# Designing a minibinder against a Crenobacter luteus effector-binding protein

The target is a bacterial transcription activator effector binding domain-containing protein from Crenobacter luteus.

Target sequence: MQHKTVASQLVLFRRECLTIPQVAGFADRHCAAIRDEAARCGLAVAGPWIFVSHGLPDNPDQQYWVDFCLPVAPPLDASLADGAALKELEAFSCISETYKGKLADLFAAGYAPLLREAARAGEQLSGQSREVYWRWLGADSPDNCVEIQFGLSRR

Starting binder: ELTIARIFLIRFMRTFSILYAQNNDDDDDPEELRRALRRAFREFKEFLREFGFDPDVIDRLERIVRRFRGGKGREDATELARELFAALR

All structures and outcomes here are computed predictions, not measurements.

## 1. F47W+A81S

Binder F47, in helix 2, rests on target R116 and A119, and A81, in helix 4, on target P60. Is this pair predicted to raise affinity? No, it reduces it, and the starting binder remains the baseline. Both new side chains keep the same partners, so the contacts leave the loss unexplained.

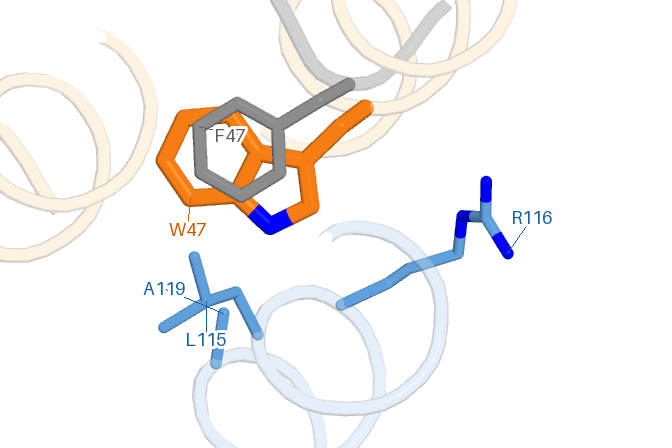
F47W beside target L115, R116 and A119, with the old side chain gray, the new one orange and target residues blue. Dashes in these pictures mark polar contacts in a single prediction; only those that persist from model to model count as bonds in the text.

## 2. I7L+R11T

In binder helix 1, I7 touches target L56, L115 and F150, while R11 lies against target F107 and Y111 and hydrogen-bonds to S129. Is this variant predicted to bind more strongly? No, it appears comparable and is not kept. The packing partners stay and the hydrogen bond goes, suggesting that it is dispensable.

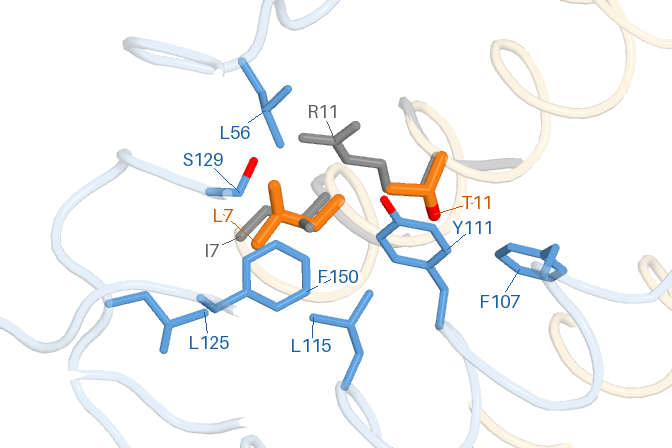
I7L+R11T among target L56, F107, Y111, L115, S129 and F150.

## 3. T15V+A40N+E46Q

Binder T15 (helix 1) and A40 (helix 2) both touch target F107, and E46 forms a salt bridge with target R116. What is the predicted verdict? Beneficial, and this becomes the baseline. V15 adds target L106, N40 hydrogen-bonds to the backbone of target A104, and Q46 gives up the bridge. Greasier packing and the new bond may both help, though neither is tested alone.

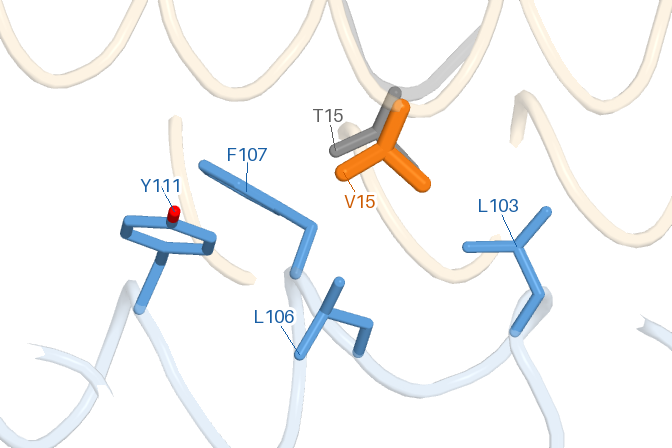
T15V near target L103, L106, F107 and Y111.

## 4. S17R

Binder S17, in helix 1, only grazes target I20 and P21. Say we put arginine there: does the model expect gain, loss or no real change? A large loss. R17 meets target P21, but binder I18 loses target A24 and binder R6 loses a hydrogen bond. The long, charged side chain may nudge the helix out of place.

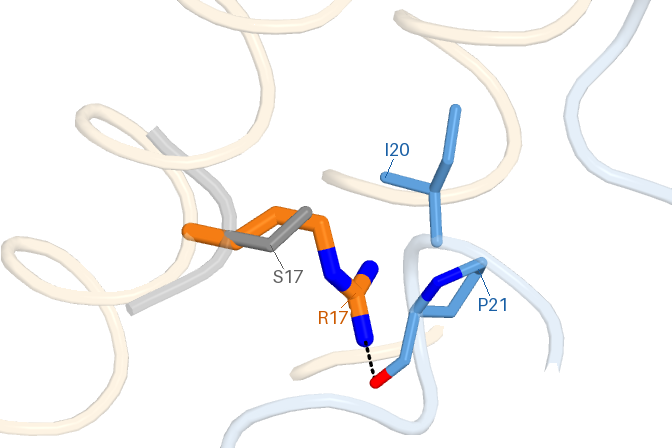
S17R beside target I20 and P21.

## 5. F47I

Binder F47 lies against target R116 and A119. Can isoleucine be regarded as beneficial here? No, it is predicted to be detrimental. I47 trades target A119 for A112, while binder I4 and I7 lose target L115 and F150, respectively. A flat phenyl ring may seat the binder better than a short, branched side chain.

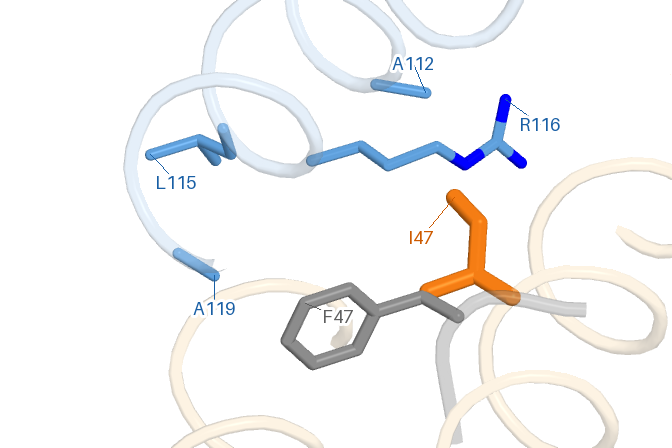
F47I near target A112, L115, R116 and A119.

## 6. R11I+S17R

Binder R11 contacts target F107, Y111 and S129, and S17 skims target I20 and P21. Is this variant a stronger binder? No, it is predicted to be weaker. I11 keeps both aromatic partners but loses the bond to S129, and R17 again meets P21. S17R is the likelier cause, since alone it costs even more.

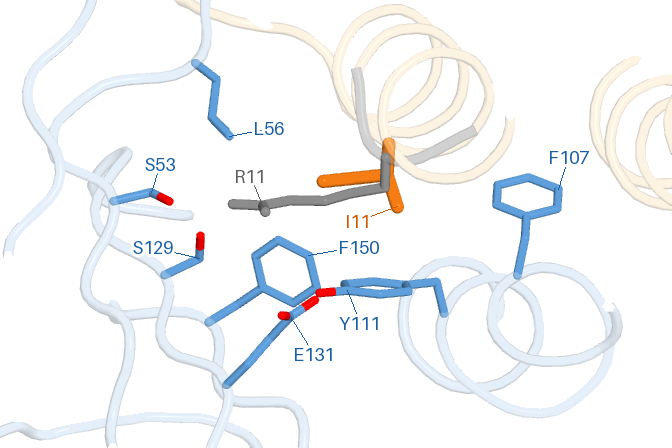
R11I among target F107, Y111, S129 and F150.

## 7. I7V+L19D

In helix 1, binder I7 sits among target L56, L115, L125 and F150, and L19 covers target L103 and A104. Do these replacements raise computed affinity? No, they lower it. V7 no longer reaches L125, and D19 has little contact left. Less packing, a charge beside a nonpolar patch, or both could be responsible.

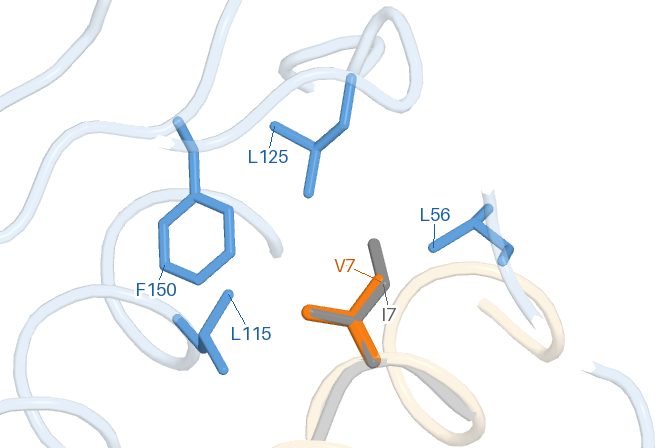
I7V among target L56, L115, L125 and F150.

## 8. N40R

Binder N40 touches target F107 and hydrogen-bonds to the backbone of A104. Is arginine predicted to bind more strongly? No, binding appears far weaker, and the model cannot place the binder reliably. A site that accommodates alanine and asparagine probably lacks room for arginine.

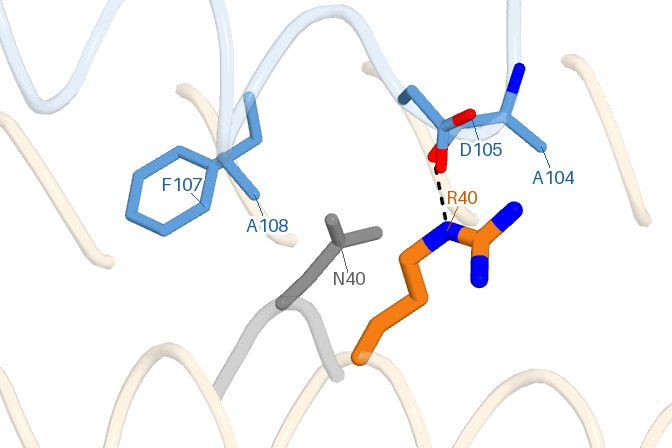
N40R near target A104, D105, F107 and A108.

## 9. E43D+F47W

In helix 2, binder E43 touches target A108 and A112 and forms a salt bridge and a backbone hydrogen bond with R116. Binder F47 meets target R116 and A119. How does the model judge the pair? Severely detrimental, with no trustworthy arrangement of the complex. Aspartate's shorter reach and tryptophan's bulk are both possible causes.

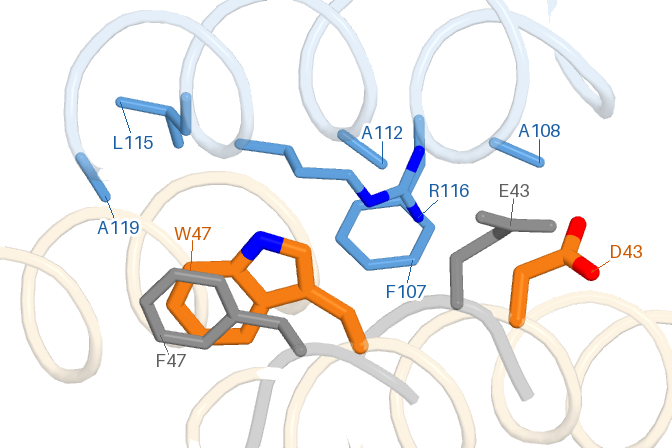
E43D+F47W near target A108, A112, R116 and A119.

## 10. E43K+E50V

Binder E43 and E50, in helix 2, both form salt bridges with target R116, and E50 also with R120. Say we make both replacements: what is predicted? A large loss, with the binder's position uncertain. Removing both acids and adding a positive charge plausibly turns attraction to these arginines into repulsion.

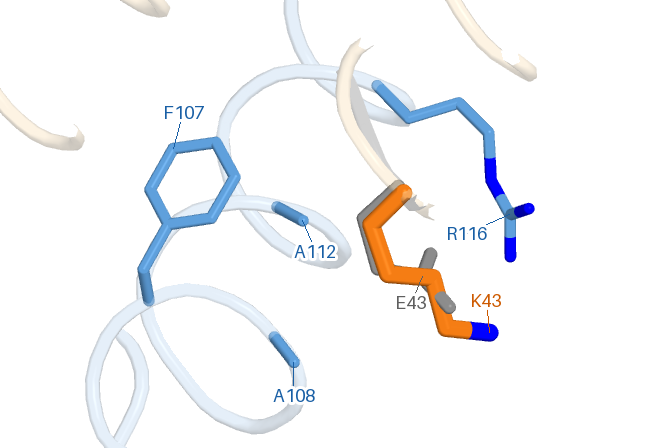
E43K near target F107, A108, A112 and R116.

## 11. A5P+R11I+I18A+A77L

Binder A5 (helix 1) and A77 (helix 4) have no lasting target contact. Binder R11 contacts target F107, Y111 and S129, and I18 touches target A24 and L103. Does this set help engage the target? Yes, it is predicted to be beneficial and becomes the baseline. I11 adds target F150, L77 reaches target P21, A18 keeps only L103, and P5 stays clear. Added nonpolar packing may explain the gain, but no single replacement can be credited.

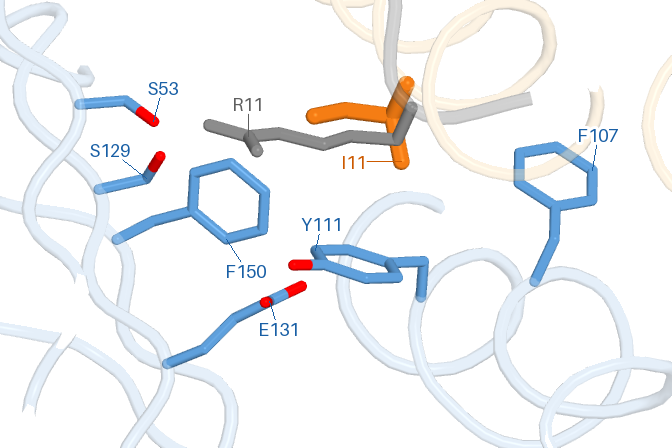
R11I among target F107, Y111, S129 and F150.

## 12. R6Q+F8A+E43A+F51E

In helix 1, binder R6 hydrogen-bonds to the backbone of target D58, and F8 touches target F107, A112 and L115. In helix 2, binder E43 engages target A108, A112 and R116, and F51 meets target A119 and R120. Is this a stronger binder? No, it is predicted to bind about as well and is set aside. Q6 loses contact, A8 keeps only F107, A43 touches F107 and A108, and E51 grazes A119. The lost contacts may be dispensable, or opposing effects may cancel.

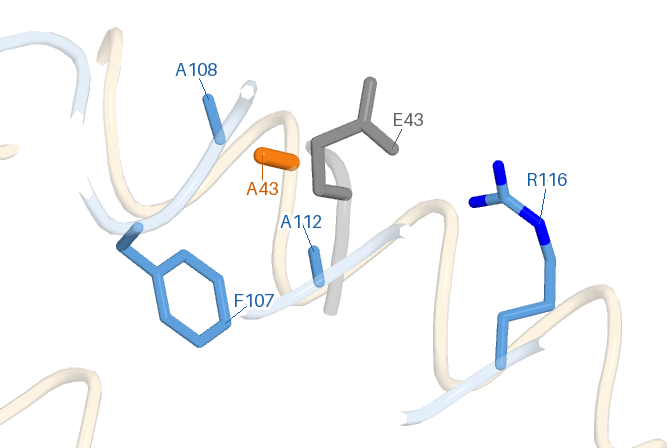
E43A near target F107, A108, A112 and R116.

## 13. F8A+F44L

Binder F8 lies on target F107, A112 and L115, while F44, in helix 2, only brushes F107. Does predicted affinity rise? Yes, it improves, and this is the new baseline. A8 largely withdraws, L44 settles against F107, and binder N40 adds a hydrogen bond to the backbone of target A108. Removing two bulky rings may let the helices fit better around F107.

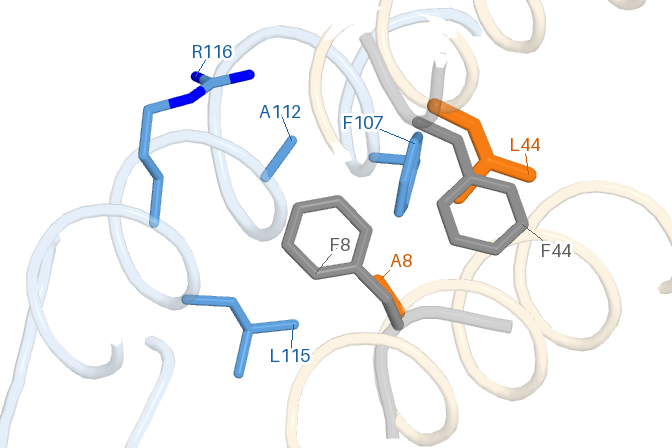
F8A+F44L near target F107, A112, L115 and R116.

## 14. A8I+I11W+A21W

In helix 1, binder A8 skims target F107 and L115, I11 touches target L56 and Y111, and A21 grazes target A24. Is this variant predicted to bind more strongly? No, it appears comparable and is not kept. I8 packs against target F107, A112 and L115, W11 adds F150, and W21 meets target A24, G25 and D28. Binder R14 loses its hydrogen bonds to target S53 and Y111, perhaps offsetting these additions.

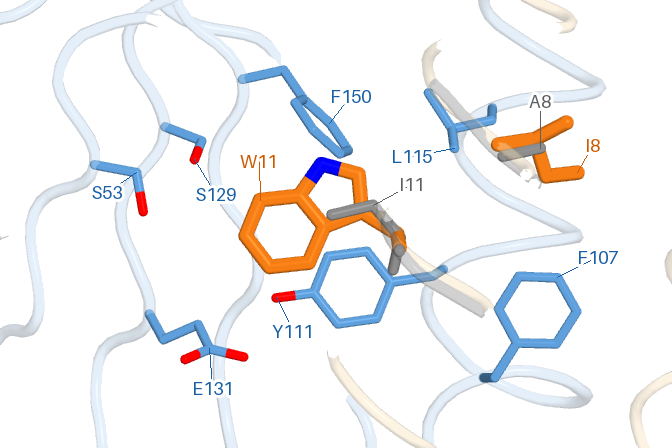
I11W+A8I among target F107, Y111, L115 and F150.

## 15. A8N+M13S+F47M

Binder A8 lightly contacts target F107 and L115, M13 (helix 1) brushes target I20, and F47 rests on target L115 and R116. What is the computed verdict? Strongly detrimental, with no reliable placement of the binder. Losing the ring at 47 is a candidate cause, given design 5, as is a polar asparagine facing nonpolar residues.

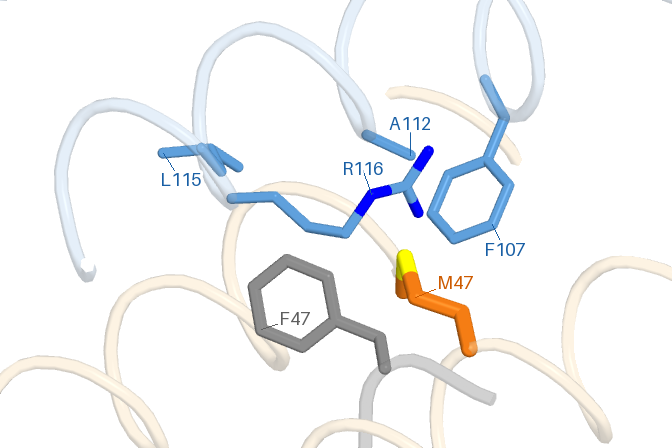
F47M near target F107, A112, L115 and R116.

## 16. A8M

Binder A8 hardly reaches target F107 and L115. Say we substitute methionine: what does the model expect? No real change, so alanine stays. M8 packs against target F107, A112 and L115, but binder R14 loses its bond to target S53. Filling this space seems to offer no net benefit.

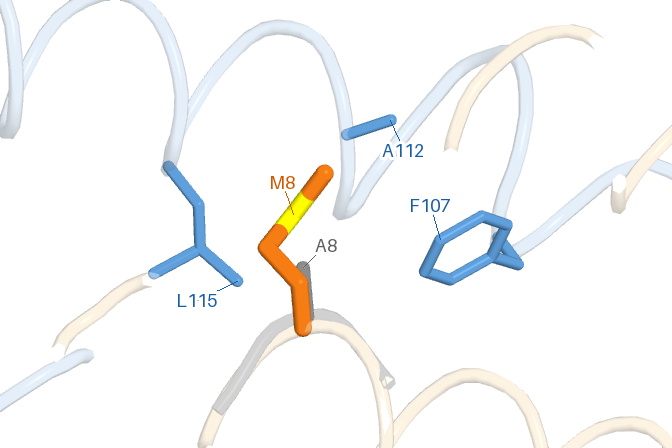
A8M beside target F107, A112 and L115.

## 17. Q22R+E50Q+R89N

Binder Q22, in helix 1, touches target A139. Binder E50 forms salt bridges with target R116 and R120, and the terminal R89 with target D58. Can this set be regarded as beneficial? No, it is predicted to be inconsequential and is dropped. R22 gains a bridge to target D28, while Q50 and N89 lose theirs. These bridges may contribute little, or the changes may balance.

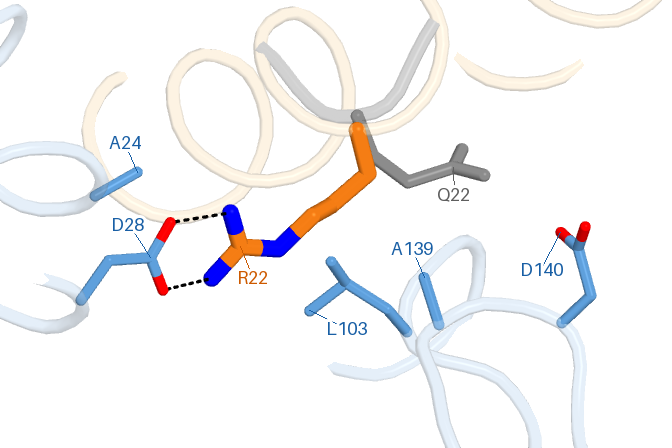
Q22R near target A24, D28, A139 and D140.

## 18. R6Q

Binder R6 now has only a glancing contact with target D58. Is the glutamine variant a stronger binder? Yes, it is predicted to be stronger and is kept. Q6 has no lasting target contact, but binder I11, F85 and L88 gain target F150, P57 and D58, respectively. The benefit is probably indirect, perhaps letting helix 4 settle against the target's loop.

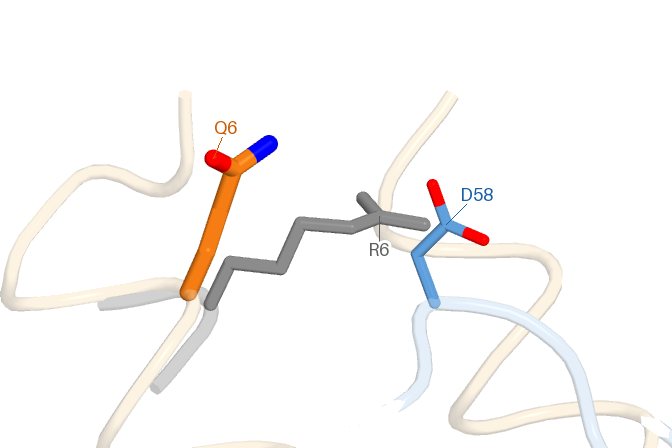
R6Q near target D58.

## What does this target want from a binder?

Design 18 is the best overall, predicted to bind far better than the start through a confidently modelled interface. It carries A5P+R6Q+F8A+R11I+T15V+I18A+A40N+F44L+E46Q+A77L.

Final binder: ELTIPQIALIIFMRVFSALYAQNNDDDDDPEELRRALRRNFRELKQFLREFGFDPDVIDRLERIVRRFRGGKGREDLTELARELFAALR

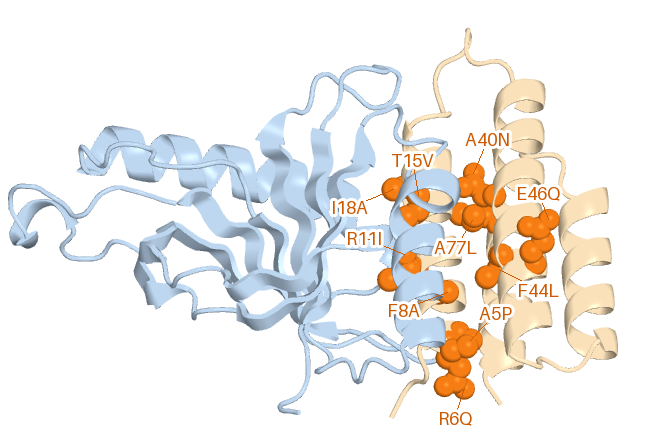
The final complex, with the target pale blue, the binder pale orange and side chains that differ from the start as orange spheres.

The predictions favor a nonpolar face on helix 1. Binder I4, I7, I10 and I11 cover target L56, Y111, L115 and F150, while F12, V15 and L19 cover target L103 to F107. Binder R14 adds hydrogen bonds to target S53 and Y111.

On helix 2, they favor a compact N40 bonding to the target backbone, L44 against target F107, and phenylalanine at 47 against target L115 and R116. Binder R39 pairs with target D105, and E43 and E50 with target R116, though each glutamate can be neutralized in some combinations. On helix 4, F85 and L88 lie along the target's P57 to P60 loop.

Glutamine is preferred to arginine at binder position 6, and alanine suffices at 8. The predictions argue against arginine at 17 or 40 and against replacing F47. Aspartate at 19 and aspartate or lysine at 43 also look unfavorable, though they appear only alongside other replacements.